# Fitting a minibinder to the arginine-rich face of an RNase P protein

One arginine on the protein component of ribonuclease P from Rhodobacterales is held from two sides by our starting minibinder, with acidic side chains at its charged tip and hydrophobic ones along its stem. This protein, part of the enzyme that trims tRNA precursors, is our target. Every structure and outcome here is a computed prediction, and none has been measured in the lab.

Target sequence: MHEETASSSQAMAPSVEPKTAHAAPLVKLRERSDYLAAAKAKRVSTTGLVLQARKRVETSVPQTRYGITCSKKVGNAVARNRAKRRLRALANRVLPHLGCNGWDYVLIGRAQTTINQPFDMLLENLRFAIKKLHQSEAR

Starting binder, 71 residues: QRILSASELREKMARIREAAARGEDATAAAMRLQLDLLAYEDGGPPPGAERLSQKELDSMFDAIDRIFGLN

Co-folded model of the target and the binder:
Amino acid sequence: MHEETASSSQAMAPSVEPKTAHAAPLVKLRERSDYLAAAKAKRVSTTGLVLQARKRVETSVPQTRYGITCSKKVGNAVARNRAKRRLRALANRVLPHLGCNGWDYVLIGRAQTTINQPFDMLLENLRFAIKKLHQSEAR
Amino acid sequence: QRILSASELREKMARIREAAARGEDATAAAMRLQLDLLAYEDGGPPPGAERLSQKELDSMFDAIDRIFGLN
């Protein structure tokens, strides 16, 4: 059970909301088509990252899924790797709590800020983006 | 938060790999090491101190992903 072993600090309550209590831990997006689908859906921009998210129509995979992208605008290969590592750590800490099962989330690095913001501020950026995105969904 | 040296990071990574190889749950330790590695990348060792290469950093982060079940 990856979710139960993913973090001892996570309060993984059974979901009364869209997320189920038995969902596996995060699943990484692997297909270009999944990234393209997320890019066409909802987005929220923050200082340290951009969040794209979509609710899947097909539900054979109930888990929360995520992907990470950093374009050359972020910087050279070293800078992009640093940005991706920071975004990955954000996903692993926030999406098990605030992500919804049946949804795909793509975290997109931004020039300068993804690398340079304190990690705690990036955490707040991602939390804000997820909440704002789901508030707009409920409208 | 204290910046760990390259040798301290290698030792923590080795302990985590050994625990995972034994089938033990290394998730909490991997979560902490991930933050230690990010802090290392941000602050780095002083000039002249041993440094982790990008290849070694990639290897460590990939191992952490495998512990999280992300492979």

That arginine is R85, and it shares a helical face of the target with R82, R86, R88 and R93. The binder meets this face with its second and third helices, while its tail reaches toward the target's L26, R30 and Y66. Each step makes a pair of substitutions in the binder and is compared with the running best, which at first is the starting design.

## Step 1: L35A+D62R

Q: What follows from trimming a leucine in helix 2 and reversing a charge in helix 3?

A: L35A+D62R is predicted to be neutral, so the running best stands. The binder's L35 lies against the target's R93 and F119, whereas alanine only grazes R93. The binder's D62 only brushes the target's R88, and arginine there finds no lasting partner. The full leucine seems dispensable, at least in this pairing.

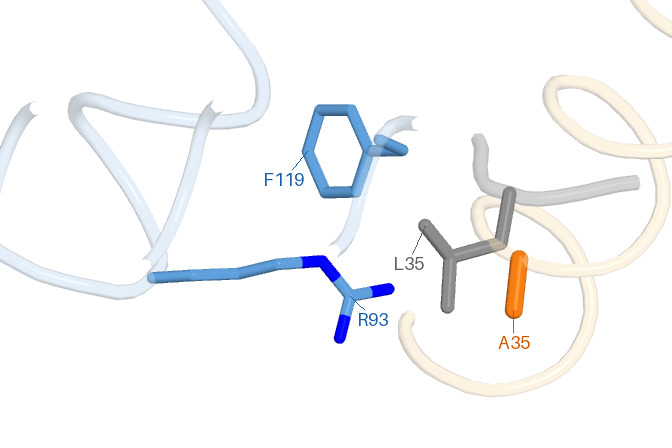
L35A beside the target's R93 and F119, with the old side chain in gray, the new one in orange and target residues in blue. Each close-up shows one of several predicted models, with close polar atoms joined by dashes; a bond that most other predictions lack is treated as absent in the text.

## Step 2: E41D+F61L

Q: How does the binder take a shorter acid in helix 2 and a leucine for a phenylalanine in helix 3?

A: With E41D+F61L the modelled interface deteriorates sharply. Both original residues rest against the target's R85, and E41 also forms a salt bridge with it. The variant cannot be placed reliably, so its contacts are unknown. Smaller side chains may fail to enclose the arginine, but either substitution could be responsible.

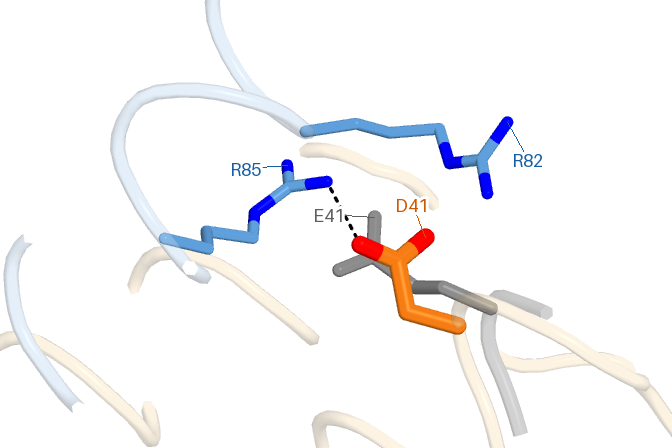
E41D with the target's R82 and R85.

## Step 3: T27S+Q34E

Q: What if helix 2 loses a methyl group and gains a negative charge?

A: T27S+Q34E is a far poorer predicted binder. The binder's Q34 touches the target's A89 and hydrogen-bonds to R93, while T27 has no regular partner on the target. No trustworthy binding mode emerges, and the old contacts do not explain why such modest changes cost so much.

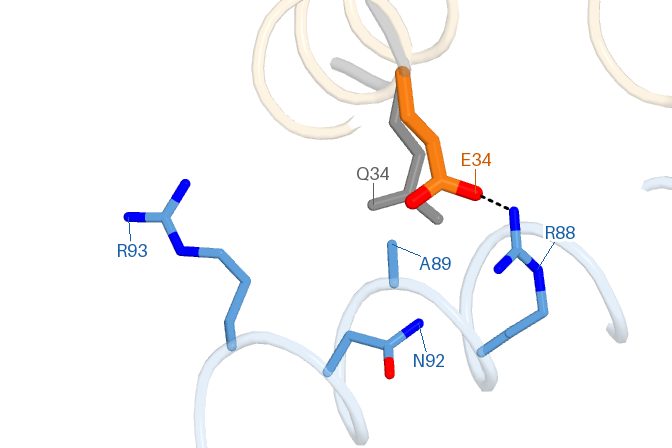
Q34E among the target's R88, A89, N92 and R93.

## Step 4: L35H+E41D

Q: What do a histidine and an aspartate do in helix 2?

A: L35H+E41D is predicted to be strongly deleterious. The variant has no dependable position on the target. Histidine puts a polar ring where leucine met the target's R93 and F119, and aspartate shortens the acid that reached R85. E41D is shared with step 2, which makes it a suspect, though it is never tested alone.

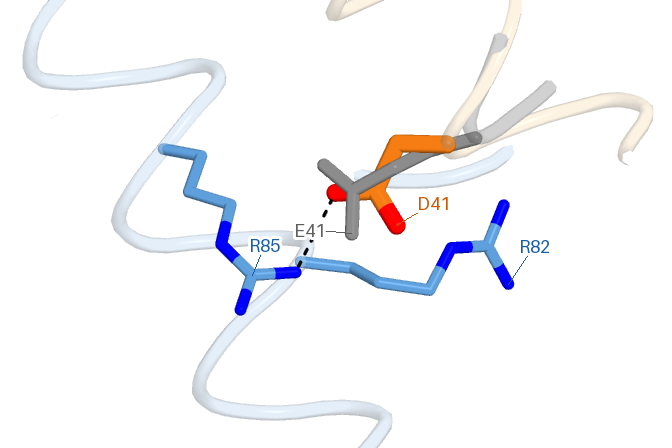
E41D, here paired with L35H, near the target's R82 and R85.

## Step 5: Q34E+Q54E

Q: How do two glutamines fare as glutamates?

A: Q34E+Q54E gives a poorer predicted binder. The binder's E34 still touches the target's A89, and its E54 still touches V78. Their hydrogen bonds to R93 and R85, respectively, become salt bridges. That looks attractive, and the contacts do not account for the loss. One possibility is that a new charge costs more to strip of water than its salt bridge repays.

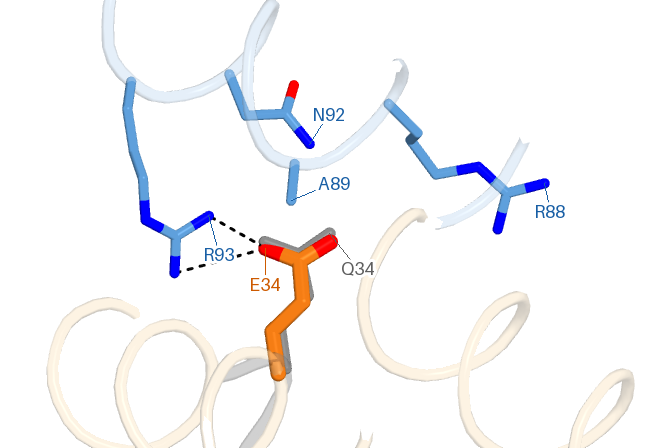
Q34E, here paired with Q54E, with the target's R88, A89, N92 and R93.

## Step 6: E41T+N71W

Q: What comes of a threonine in helix 2 and a tryptophan at the tail's end?

A: The modelled interface deteriorates badly with E41T+N71W, and the binder's placement becomes uncertain. Threonine cannot reproduce the salt bridge from the binder's E41 to the target's R85. N71 hydrogen-bonds to the target's R30 through backbone, which tryptophan could in principle preserve, though its bulk may interfere.

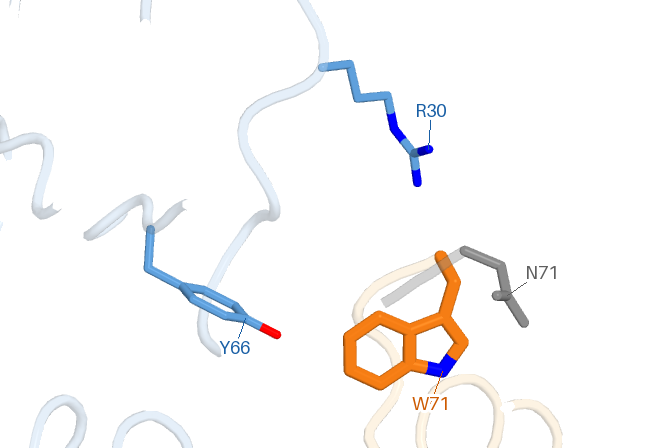
N71W near the target's R30 and Y66, with the variant laid onto the earlier design's pose.

## Step 7: D25S+L38K

Q: What is the effect of a serine in a loop and a lysine in helix 2?

A: D25S+L38K is predicted to be highly deleterious. The binder's D25 makes no consistent target contact, but L38 nestles among the target's R85, R86 and F119. The variant yields no convincing complex, plausibly because lysine brings positive charge into a hydrophobic contact flanked by arginines.

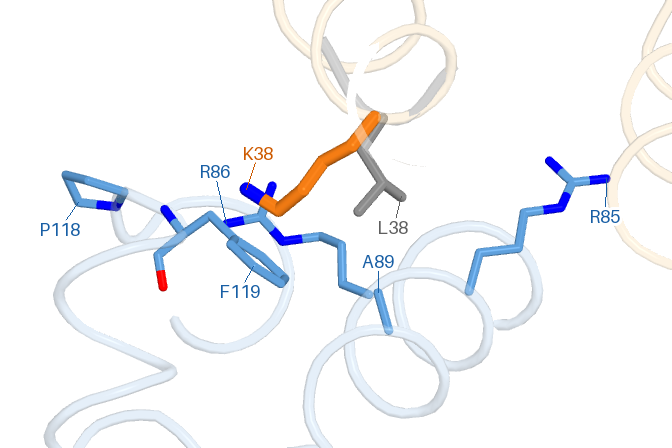
L38K superimposed on the earlier design's pose, with the target's R85, R86, A89 and F119.

## Step 8: E41Q+L57R

Q: What happens with an amide at binder position 41 and an arginine at 57?

A: E41Q+L57R makes a much poorer predicted binder, with no reliable docking arrangement. Glutamine keeps the length of E41 but drops the charge that paired with the target's R85. L57 only skims R85, and arginine would place a like charge next to it. Both changes could work against the same target residue.

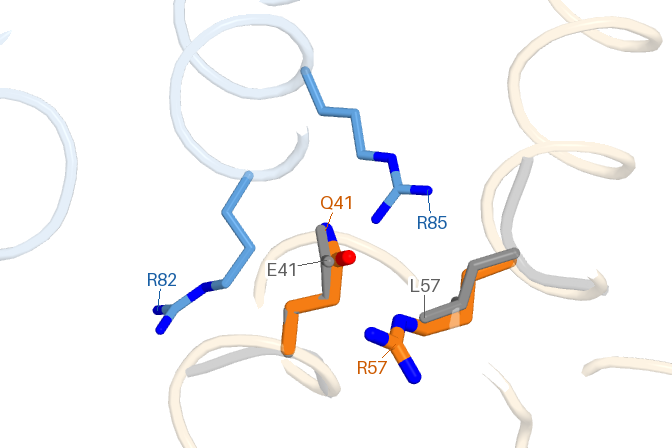
E41Q and L57R overlaid on the earlier design's pose, beside the target's R82 and R85.

## Step 9: T27S+L38D

Q: How does an aspartate at binder position 38 do, together with a serine at 27?

A: T27S+L38D makes the modelled interface deteriorate severely. Again no pose can be trusted. An acid might seem suited to the target's R85 and R86, but it gives up the leucine's hydrophobic contact with them and with F119. Together with step 7, this suggests position 38 needs a nonpolar side chain, although T27S also appeared in step 3 and may contribute.

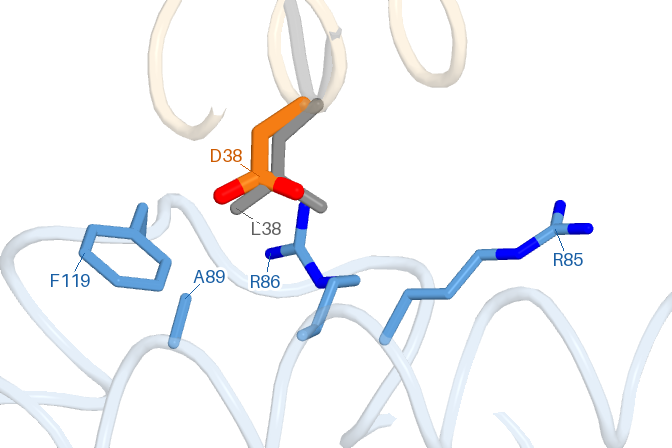
L38D placed in the earlier design's pose, among the target's R85, R86, A89 and F119.

## Step 10: D25A+D42T

Q: What if two of the binder's aspartates become uncharged?

A: D25A+D42T is predicted to be strongly deleterious. Position 25 stays clear of the target, but D42's salt bridges to the target's R82 and R86 give way to a threonine hydrogen bond with R86. The binder's Q54 also loses its hydrogen bond to the target's R85, and its L70 leaves L26. The missing charge at 42 is the likelier cause.

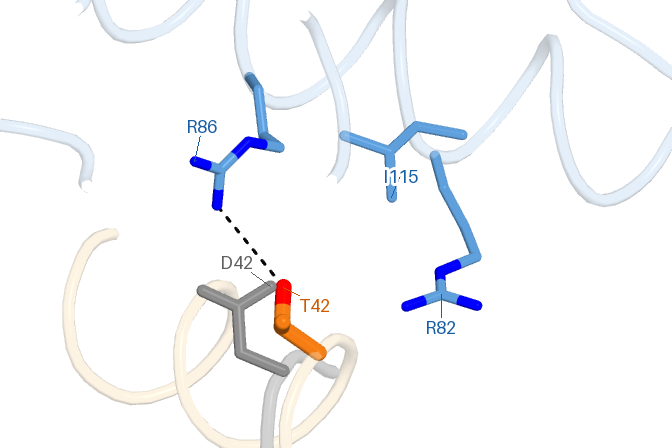
D42T with the target's R82, R86 and I115.

## Step 11: F61L+F68L

Q: How does helix 3 respond to leucines in place of its phenylalanines?

A: F61L+F68L is a far poorer predicted binder, and the model cannot settle on a complex. The binder's F61 lies against the target's R85, and its F68 against N92. An aromatic ring offers an arginine a broad, flat surface that leucine lacks, which could matter both here and in step 2.

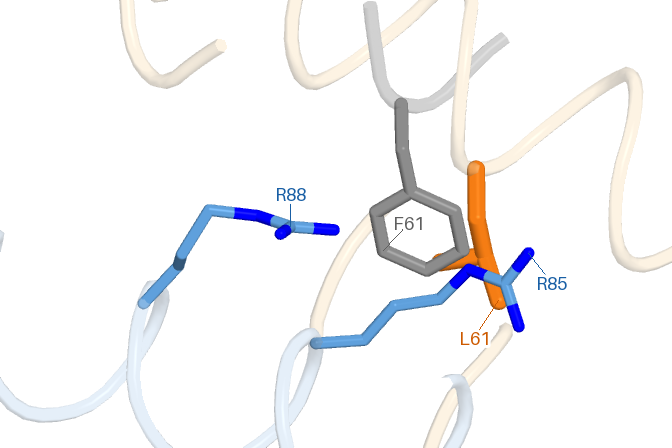
F61L near the target's R85 and R88.

## Step 12: T27V+Q54V

Q: What do valines bring to binder positions 27 and 54?

A: With T27V+Q54V the modelled interface deteriorates. The binder shifts, with V27 picking up the target's H22 and L70 losing the target's L26. V54 keeps neither the glutamine's contact with the target's V78 nor its hydrogen bond to R85. Position 54 appears to want a polar group.

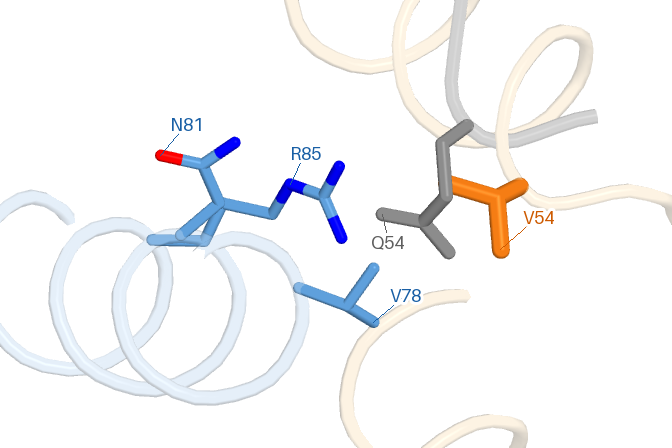
Q54V with the target's V78, N81 and R85.

## Step 13: Q54D+L70M

Q: What about an aspartate in helix 3 and a methionine in the tail?

A: Q54D+L70M is predicted to be beneficial and becomes the running best. The binder's D54 leaves the target's V78, hydrogen-bonds to N81 and forms a salt bridge with R85. M70 keeps the leucine's contacts with the target's L26 and Y66, though not N92. The added charge pairing is a plausible source of the gain, but the two substitutions arrive together.

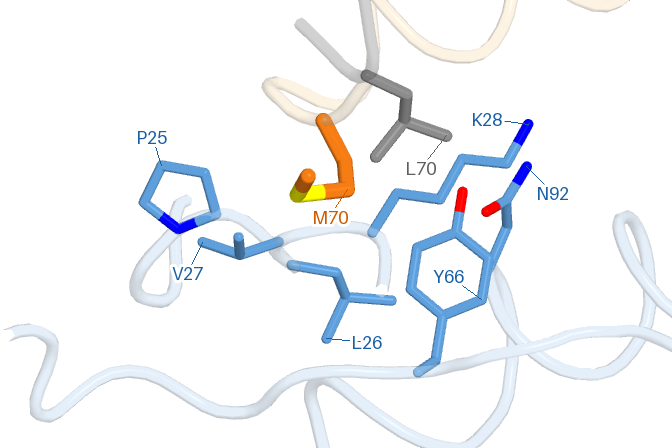
L70M among the target's L26, K28, Y66 and N92.

## Step 14: D54E+M70L

Q: What changes if the acid at 54 grows longer and leucine returns to 70?

A: D54E+M70L is predicted to be neutral, so D54 and M70 stay. E54 trades the target's N81 for V78 and keeps the salt bridge to R85, while L70 meets the target's L26 and Y66 as methionine does. Either acid seems to serve. This variant differs from that of step 5 only in having Q34, which points to Q34E as the liability there.

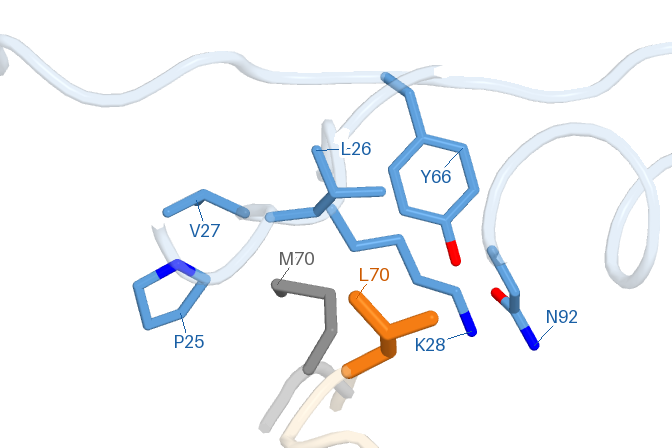
M70L with the target's L26, K28, Y66 and N92.

## Step 15: R66K+F68L

Q: How do a lysine and a leucine fare near the end of helix 3?

A: The modelled interface improves with R66K+F68L, and both are carried forward. Neither arginine nor lysine at binder position 66 engages the target, and L68 touches the target's N92 as F68 did, so the contacts leave the gain unexplained. Since F68L is tolerated here, F61L becomes the likelier culprit in step 11.

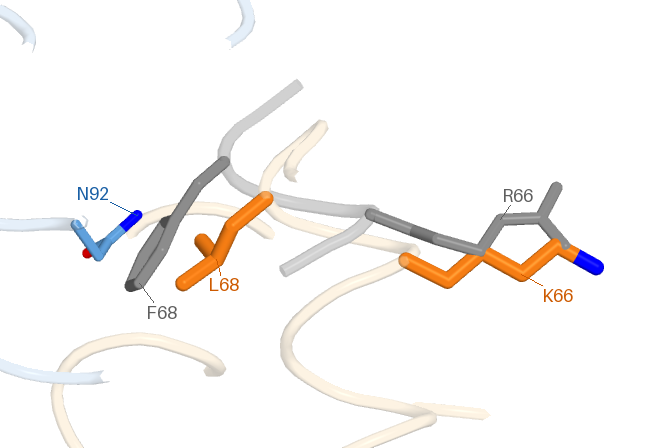
F68L and R66K, shown with the target's N92.

## Step 16: K55S+D58Q

Q: What results from removing a positive and a negative charge from helix 3?

A: K55S+D58Q is a better predicted binder and takes over as the running best. Position 55 stays off the target. Q58 replaces a salt bridge to the target's R85 with a hydrogen bond and close packing, and the binder's D54 gains contact with the target's V78, although links from F61 and D62 to the target's R88 disappear. With E41 and D54 already pairing with R85, a neutral partner may suit it better than another acid, but K55S could share the credit.

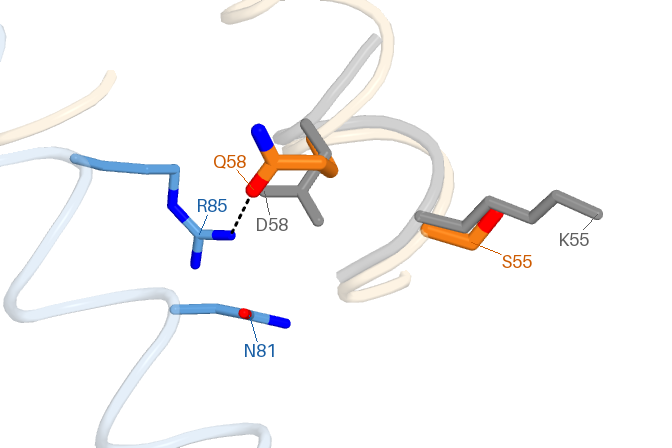
D58Q and K55S with the target's N81 and R85.

## Step 17: L35T+E41D

Q: How does the running best take a threonine at 35 and an aspartate at 41?

A: L35T+E41D is predicted to be highly deleterious. T35 hydrogen-bonds to the target's R93 but loses the leucine's packing against R93 and F119. D41 keeps the salt bridge to the target's R85 and adds a backbone hydrogen bond to R82. Alanine was tolerated at 35, so lost bulk alone is an unlikely explanation. A polar group there, or a strained reach from the shorter acid, may be to blame.

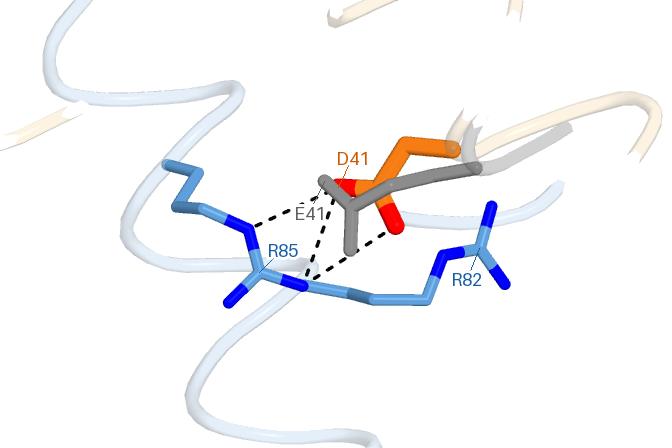
E41D, here paired with L35T, beside the target's R82 and R85.

## Step 18: M31E+G44A

Q: What is the result of a glutamate in helix 2 and an alanine in the following loop?

A: M31E+G44A yields a poorer predicted binder. E31 retains the backbone hydrogen bond to the target's R93 but loses methionine's packing against it, and no salt bridge forms. Position 44 touches the target in neither design, though replacing glycine could strain the loop.

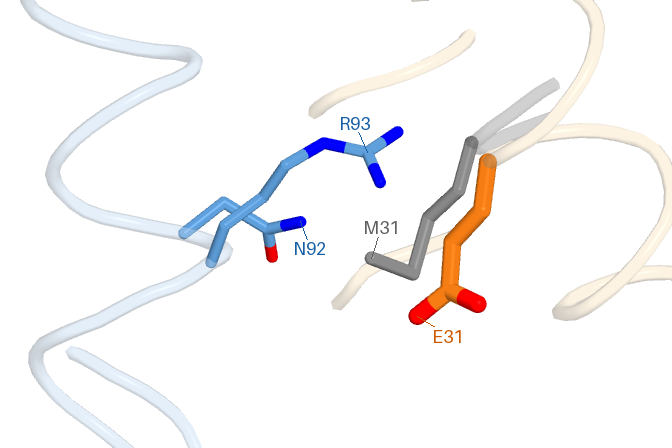
M31E near the target's N92 and R93.

## Step 19: F61R+M70S

Q: What happens with an arginine in helix 3 and a serine in the tail?

A: Under F61R+M70S the modelled interface deteriorates drastically, leaving no credible pose. Arginine puts a positive charge where the binder's F61 met the target's R85. Serine is probably too small to replace M70, which in the running best contacts the target's L26, Y66, A91 and N92. Either loss might be enough.

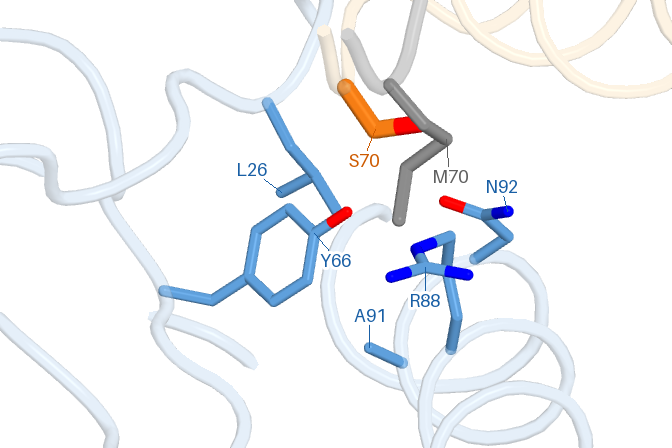
M70S with the target's L26, Y66, A91 and N92.

## What this target wants

The best design overall comes from step 16 and carries Q54D+K55S+D58Q+R66K+F68L+L70M. It is a far better predicted binder than the start, and its interface is modelled with confidence.

Final binder: QRILSASELREKMARIREAAARGEDATAAAMRLQLDLLAYEDGGPPPGAERLSDSELQSMFDAIDKILGMN

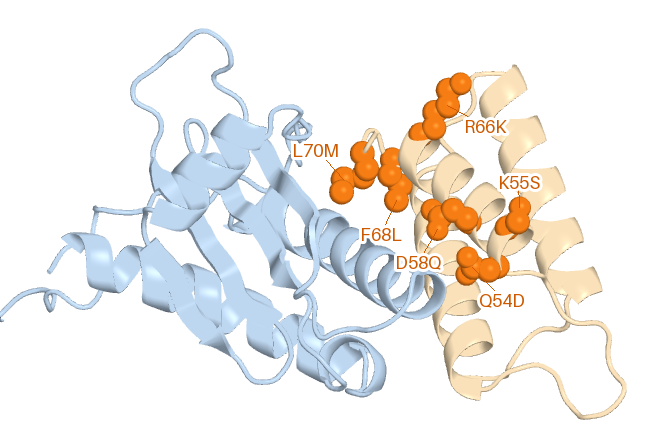
The final complex, with the target in pale blue, the binder in pale orange and side chains that differ from the start as orange spheres.

Because substitutions came in pairs, the lessons for single positions are inferences. The predictions favor surrounding the target's R85 with mixed chemistry: glutamate at binder position 41, either acid at 54, an aromatic ring at 61, and glutamine at 58 alongside serine at 55. They also favor aspartate at 42 to bridge the target's R82 and R86.

Hydrophobic contact appears to matter alongside charge. The favored binder has leucine at 38 against the target's R86 and F119, and methionine or leucine at 70 against L26 and Y66. Near the target's R93 it has M31, a neutral Q34 and a nonpolar residue at 35.

The predictions argue against shortening or neutralizing the binder's E41, removing the charge of D42, charging position 38 or replacing the ring of F61. They also discourage adding acids simply because the target is rich in arginine, since the variants with glutamate at 31 or 34, or aspartate at 38, are all poorer predicted binders.